The target is damage-inducible protein DinB from Pseudomonas.

Target sequence: MCAKNLLHSLYQYKAWSEEALFRCLKAPIAQSFPVEMEKACYWLRHINIVDQLFIARLQGKPEEFDDVVTEQRQDFRQLEEAFTKANQWFVDYTKSVTAAELSDPVAFIFKDGKPGNMTKEQILAHVLSHGLQHRGAVGTILPRDILEGHQDHFTTFLKL

Starting binder sequence: GLTYQEQFKARNSKASKRKQKQMFPVLLWADMQGLALDPRFIEEHLASLSDEEVKALYKKYITI

Modelled complex:
């Protein structure tokens, strides 16, 4: 199995997992936990900002964000739509990208001004690991009643 | 009523706007890491730090 096929499968998993999380967050019981919901959405917004930064880097476009976190509250539906849009982009990208392109270097400047260089496949791996780490932490912030039946595991996705 | 972040801003209104902006994500980061009660990261300690010390924590822990 080449890296492209594995990355495509992992991005399908990411899309599935994040869609499932948003379904949990829409359950009526979530209204009983406004502080936990606010904290969770703060970090979900951070995930999406980082996803957007790396999409721009993969496209060779300028980055649209000054900071990787924001005080600006976003409507919950707008946040969900932003996730859906970013995840569709990643799924389509990993479906069409060639194995040769995945080794291409991408030069960029970190927000602290230091130069960076990552291959496209390293960027894609980082987006997956960054998102998974923050989703896991969000899962510990949220009351179990919101997450009832939710299992954010690649093996769970593969059984579908 | 006030959101969690609005309550934070009210408690820390004496700090500069920049320090408030950088303290909040560090405080939430610590909570996410299970460090909410760690003396290095409790709100009172973060409030006692200089603007430059808070900036350093923000750059260290709020990453992409």
């Amino acid at each position: 199995m080449c890296a492209k096929n594995l990355l495509h499968s992992l991005y399908q998993y990411k899309a599935w997992s994040e869609e499932a999380l948003f379904r949990c967050l829409k359950a009526p019981i979530a209204q009983s936990f406004p502080v936990e919901m606010e904290k969770a959405c703060y970090w979900l917004r951070h995930i999406n900002i980082v996803d957007q930064l790396f999409i721009a880097r993969l496209q060779g476009k300028p980055e649209e964000f000054d900071d990787v976190v924001t005080e600006q509250r976003q409507d919950f539906r707008q946040l969900e739509e932003a996730f859906t849009k970013a995840n569709q982009w990643f799924v389509d990208y990993t479906k069409s990208v060639t194995a040769a392109e995945l080794s291409d270097p991408v030069a960029f400047i970190f927000k602290d001004g230091k130069p960076g260089n990552m291959t496209k496949e390293q960027i894609l791996a980082h987006v997956l690991s960054h998102g998974l780490q923050h989703r896991g932490a969000v899962g510990t912030i949220l009351p179990r009643d919101i997450l009832e039946g939710h299992q954010d595991h690649f093996t769970t996705f593969l059984k579908l | 009523g006030l959101t969690y972040q609005e309550q934070f801003k009210a408690r820390n209104s004496k700090a500069s706007k920049r320090k408030q902006k950088q303290m909040f994500p560090v405080l939430l980061w610590a909570d996410m890491q299970g460090l909410a009660l760690d003396p290095r990261f409790i709100e009172e300690h973060l409030a006692s730090l200089s603007d430059e010390e808070v900036k350093a924590l923000y750059k260290k822990y709020i990453t992409i």

All structures and binding outcomes here are predicted by a model, and none is an experimental measurement.

## Positions 58 and 62

What happens if the binder takes Y58->W in its fourth helix and I62->T in its tail? The candidate ranks far worse than the starting design. Originally, Y58 rests against target V69, while I62 only grazes target W43, V68 and V69. With both changed, the model cannot place the binder reliably, and neither mutation can be singled out.

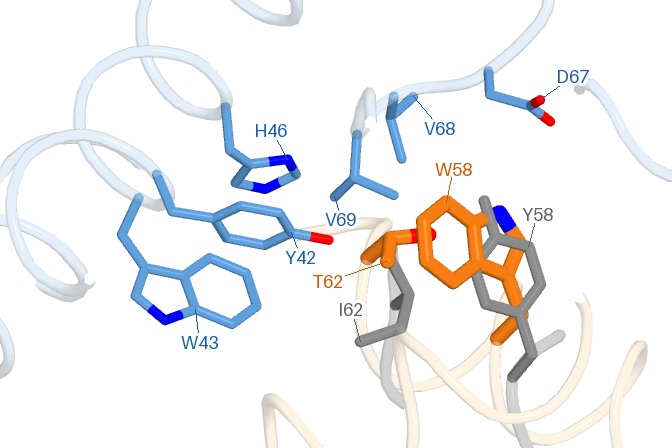
Y58->W and I62->T near target W43, V68 and V69, with old side chains gray, new ones orange and target residues blue. Each close-up shows one of several predicted models, with close polar atoms joined by dashes; the description keeps to bonds found in a majority of the models.

## The two ends

How do Y4->K and I64->V fare together? They are predicted to be strongly deleterious. Binder Y4, in the first helix, lies against target V35 and K39, and the terminal I64 sits among target V50, F54, V68 and F110. The candidate has no dependable binding mode, perhaps because it gives up nonpolar surface at both ends.

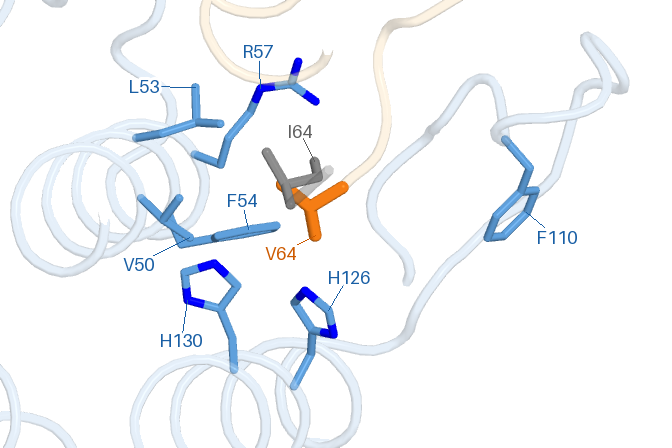
I64->V near target V50, F54 and F110.

## Glycine in a helix

What about Y58->G alone? By the model, this candidate is far less likely to bind, and its placement becomes uncertain. Glycine removes the ring that meets target V69 and also tends to destabilize helices, so either effect could contribute.

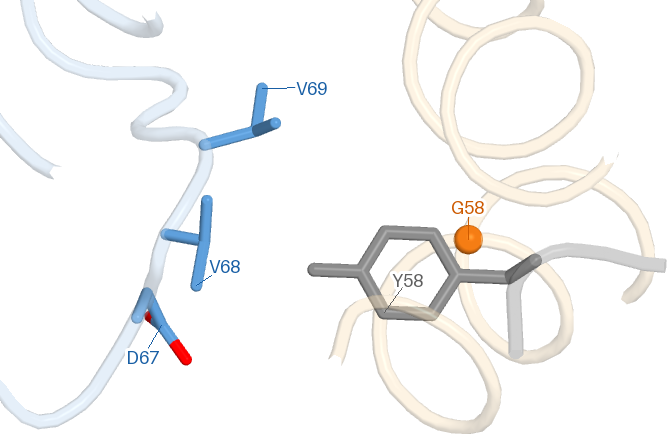
Y58->G beside target D67, V68 and V69.

## Position 9

How does K9->Y in the first helix compare? It ranks worse. Binder K9 forms a salt bridge with target E71, whereas tyrosine finds no lasting partner. Binder W29 gains contact with target H134 and A137, but this apparently does not repay the lost charge pair.

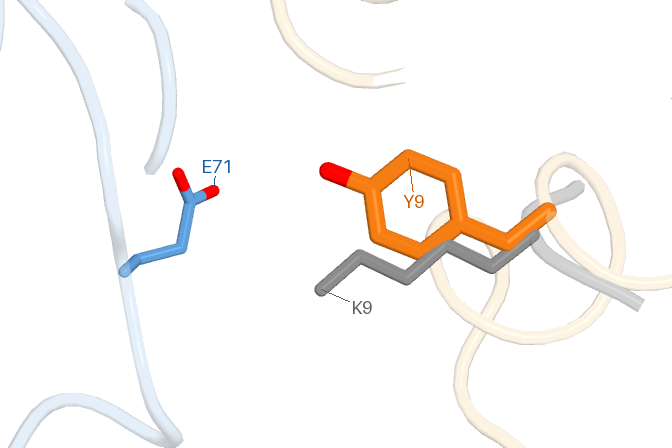
K9->Y beside target E71.

## A ring at position 21

What does K21->F do in the second helix? The prediction is strongly deleterious. Binder K21 makes a salt bridge with target D67 and lies against target E71. Phenylalanine offers this acidic loop no complementary charge, which may explain why the model finds no convincing complex.

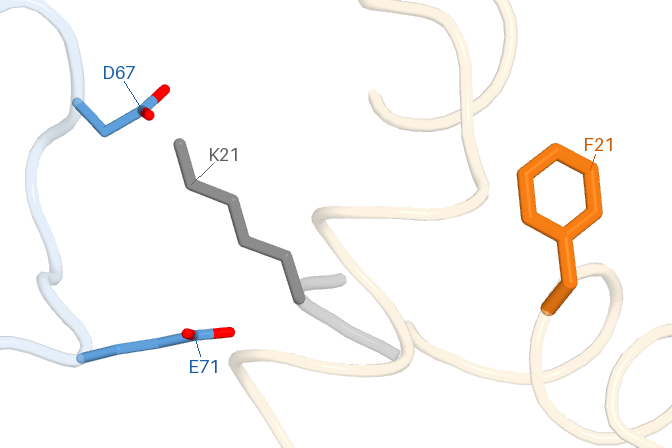
K21->F near target D67 and E71.

## Along the second helix

And if the mutations are K21->R and P25->M? This candidate ranks far worse, with no reliable placement. Arginine keeps the charge facing target D67 but changes its shape, while methionine puts a long chain where binder P25 fits against target Y42 and V69. Crowding is plausible, though either mutation could be responsible.

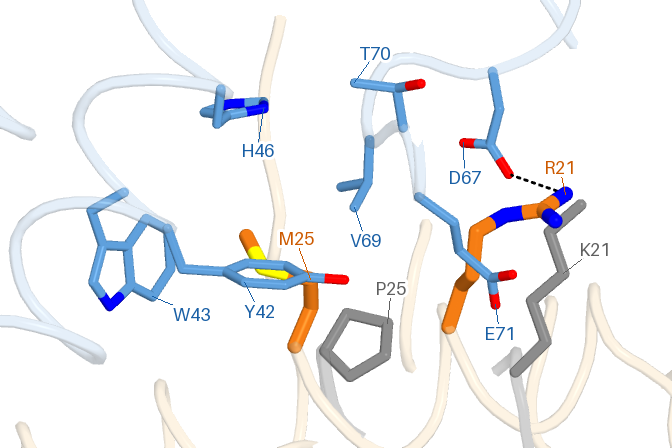
K21->R and P25->M near target Y42, D67, V69 and E71.

## Positions 5 and 25

What follows from Q5->L with P25->A? The candidate ranks far better and becomes the best design so far, so both mutations carry forward. Binder L5 keeps the backbone hydrogen bond to target E38 and adds contact with target E71. Binder A25 retains target V69 but loses close contact with target Y42, and binder K21 now also reaches V69.

Leucine may supply useful packing, and alanine suits a helix better than proline does. Their separate contributions remain unknown.

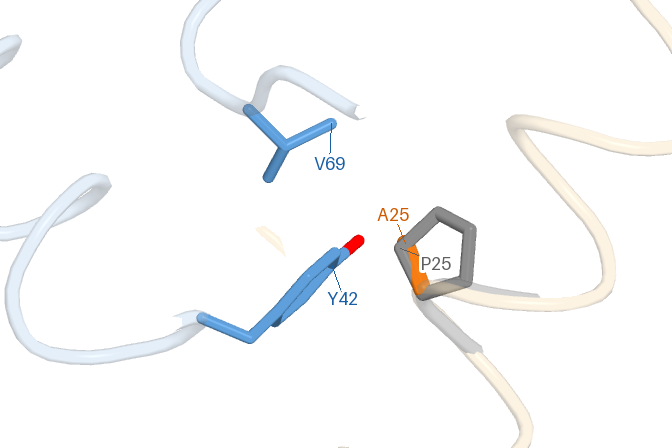
P25->A beside target Y42 and V69.

## Positions 25 and 64

How does this new design respond to A25->M and I64->V? It becomes far less likely to bind, by the model, which cannot settle on a complex. Methionine adds bulk where binder A25 meets target V69, and valine shortens the side chain touching target V50, F54 and V68. Each has now appeared in two unfavorable pairs, but never alone.

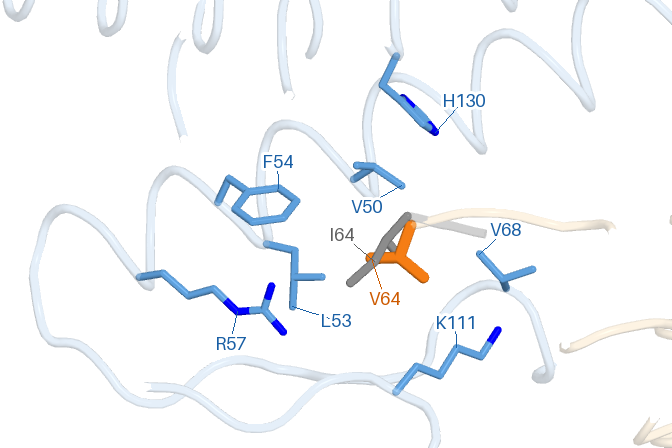
I64->V near target V50, F54 and V68.

## Tryptophan at position 58

What does Y58->W do by itself? It ranks worse than the best design so far. In that design, binder Y58 hydrogen-bonds to target D67 and rests on target V69. Tryptophan touches target K111 instead, and binder A25 also loses V69. The larger ring, lacking tyrosine's hydroxyl, seems a poorer match for the loop around D67.

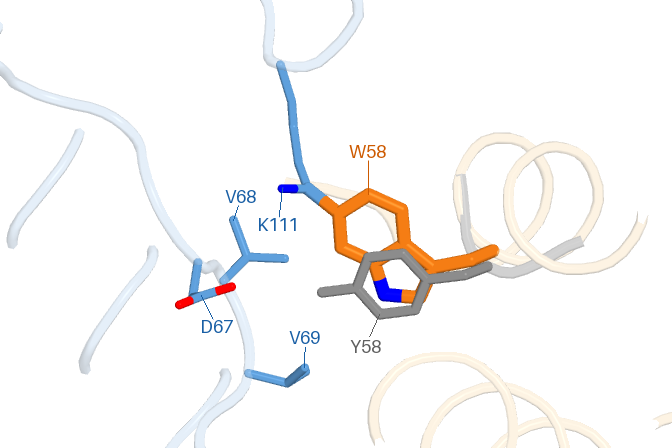
Y58->W near target D67, V69 and K111.

## Valine and phenylalanine

Where do L5->V and L28->F leave the candidate? They are predicted to be strongly deleterious. Both positions keep their partners: target E38 and E71 for binder V5, and target K39, Y42 and W43 for binder F28.

Elsewhere, binder Y4 loses target V35 and K39, and binder A25 loses target V69. New contacts form, including a salt bridge from binder R18 to target D67. The shifts suggest a less favorable seating, though the contacts do not reveal which mutation causes it.

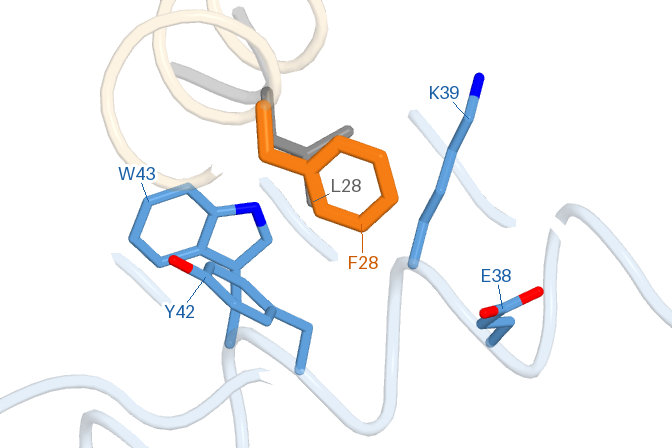
L28->F near target K39, Y42 and W43.

## Two arginines

What is the effect of K21->R with Y58->R? The candidate ranks far worse and has no trustworthy binding mode. Binder K21 and Y58 both engage target D67 and V69, with K21 also hydrogen-bonding to the V69 backbone. Arginines might seem suited to an acidic loop, but the fit probably depends on shape as well as charge.

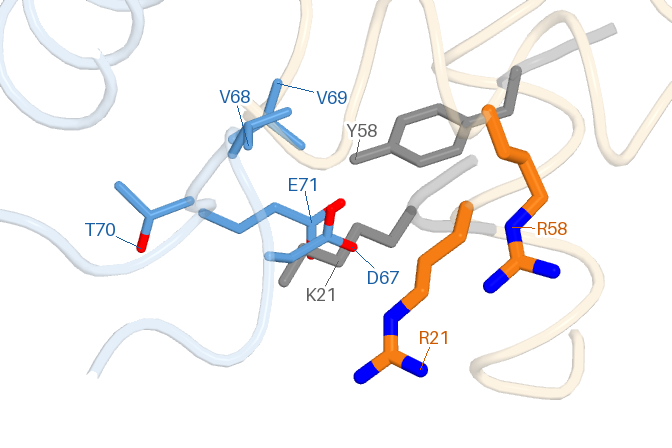
K21->R and Y58->R near target D67, V69 and E71.

## Positions 5 and 31

How do L5->E and D31->S perform? By the model, binding is far less likely, and the binder's position is unresolved. Glutamate brings negative charge to where binder L5 meets target E38 and E71, while serine gives up the salt bridge from binder D31 to target K39. Both changes could worsen the electrostatic match.

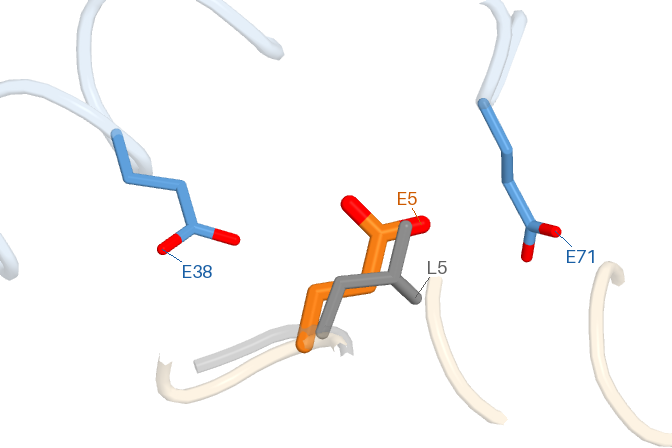
L5->E near target E38 and E71.

## A hydroxyl and two methyls

What comes of Y4->F and A25->V? The pair ranks far worse, leaving no credible complex. Phenylalanine keeps the ring that meets target V35 and K39 but drops its hydroxyl, and valine adds branching beside target V69. Binder Y4 hydrogen-bonds to target E38 through the backbone, so the contacts give no clear reason for a loss there. Crowding at position 25 is possible but unproven.

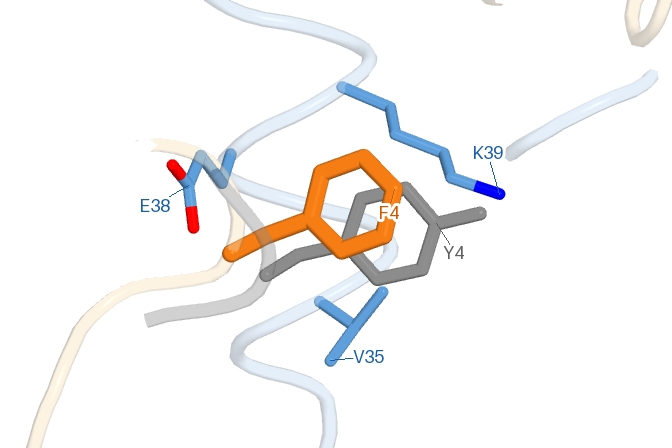
Y4->F near target V35, E38 and K39.

## Positions 4 and 62

What about Y4->H with I62->L? These mutations are predicted to be strongly deleterious, and the model cannot position the binder with confidence. Histidine offers target V35 and K39 a smaller, more polar ring, while leucine moves the branch of a side chain now resting on target W43. Either could disturb the packing.

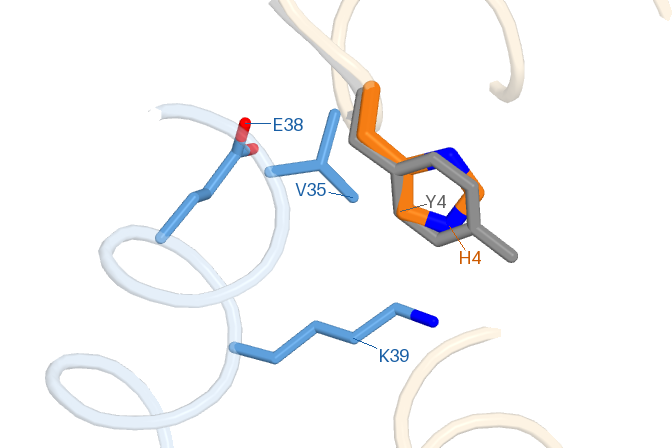
Y4->H near target V35, E38 and K39.

## Position 59

How does K59->N in the fourth helix fare? It ranks better and is carried forward in the best design so far. Binder K59 only brushes target K111, asparagine makes no persistent contact, and binder A25 loses its hold on target V69. The contacts do not explain the gain, although removing a positive charge near K111 may ease repulsion.

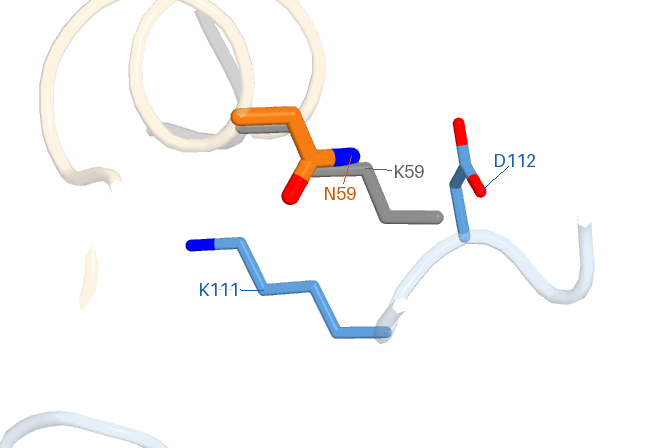
K59->N near target K111 and D112.

## Positions 58 and 64

What happens with Y58->A and I64->M? The candidate ranks worse. Binder M64 keeps target V50 and F54 and trades target V68 for L53, R57 and F110. Binder A58, however, loses tyrosine's contacts with target D67 and V69. That loss may outweigh the wider packing, but methionine's own effect is not isolated.

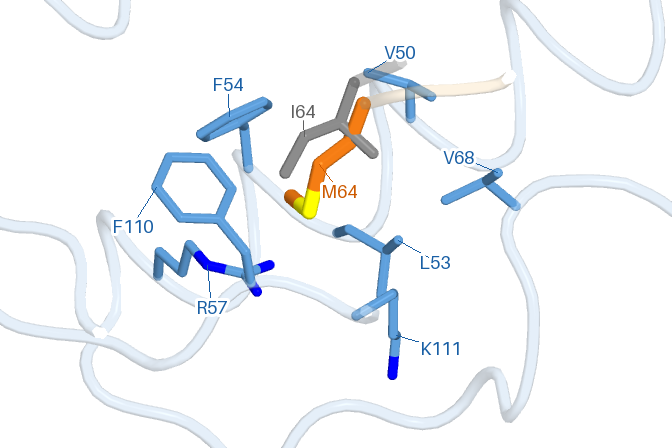
I64->M near target V50, L53, F54, R57 and F110.

## Positions 25 and 28

What do A25->E and L28->A bring? By the model, the candidate is far less likely to bind, and no well-defined complex emerges. Glutamate places a charge near target Y42, W43 and V69, which binder A25 only skims. Alanine removes most of the side chain with which binder L28 meets target K39, Y42 and W43. Both changes seem ill suited to this largely nonpolar patch.

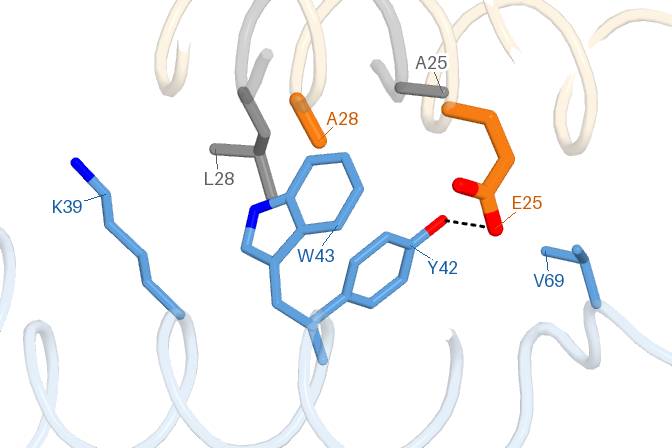
A25->E and L28->A near target K39, Y42, W43 and V69.

## Positions 32 and 64

How do M32->R in the second helix and I64->E at the terminus compare? The candidate ranks far better, and both mutations are kept. Binder R32 preserves methionine's contacts with target W43 and A137, reaches target I141 and hydrogen-bonds to target H134.

Binder E64 gives up target F54 but keeps V50, V68 and the backbone hydrogen bond to H126. It adds contact with target F110, a salt bridge to R57 and a hydrogen bond to the K111 backbone. Binder N59 now touches target D112. Both new side chains appear to pack with their carbon stems while their charged tips find partners, though neither is tested alone.

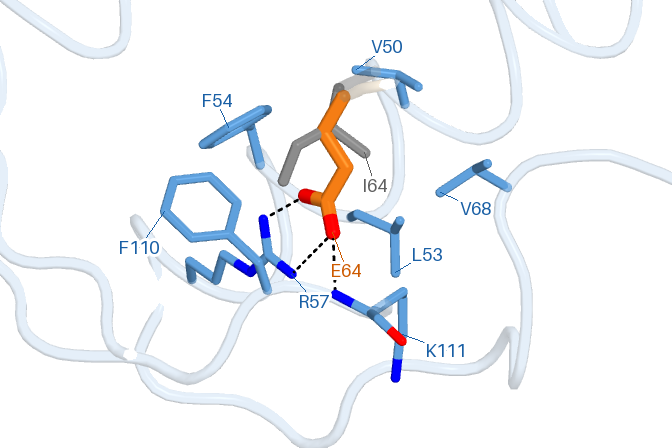
I64->E near target V50, R57, V68, F110 and K111.

## What DinB wants from a binder

The best design overall carries Q5->L, P25->A, M32->R, K59->N and I64->E, and it ranks far better than the start, with a confidently predicted interface.

Final sequence: GLTYLEQFKARNSKASKRKQKQMFAVLLWADRQGLALDPRFIEEHLASLSDEEVKALYNKYITE

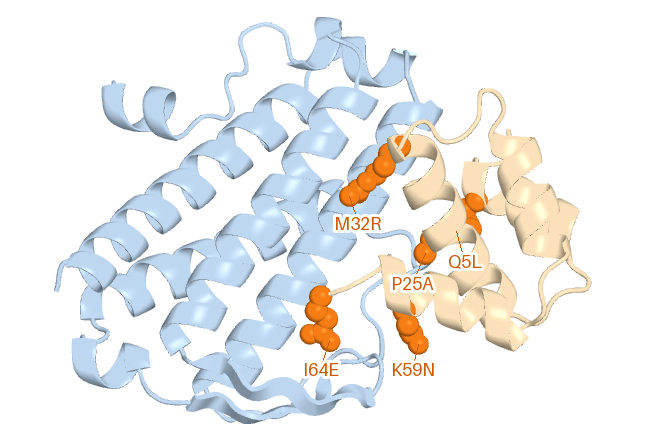
The final complex, with the target pale blue, the binder pale orange and side chains that differ from the start as orange spheres.

Along the target's acidic loop, the predictions favor binder K9 opposite E71, and binder K21 and Y58 against D67 and V69. Single mutations support these choices most directly: avoid tyrosine at 9, phenylalanine at 21, and glycine or tryptophan at 58. Asparagine is also preferred to lysine at 59.

The remaining preferences are less certain because they come from paired mutations or contacts alone. Binder F24, L28, W29 and I62 provide nonpolar cover for target Y42 and W43. Binder Y4 and L5 pack around target E38, and binder D31 pairs with target K39. Position 25 appears best kept small, since methionine, valine and glutamate occur there only in poorly ranked candidates.

At binder positions 32 and 64, the predictions favor side chains that both pack and make polar bonds: arginine toward target H134 and glutamate toward target R57. They discourage adding charge without a partner, or assuming that a similar side chain will fit equally well.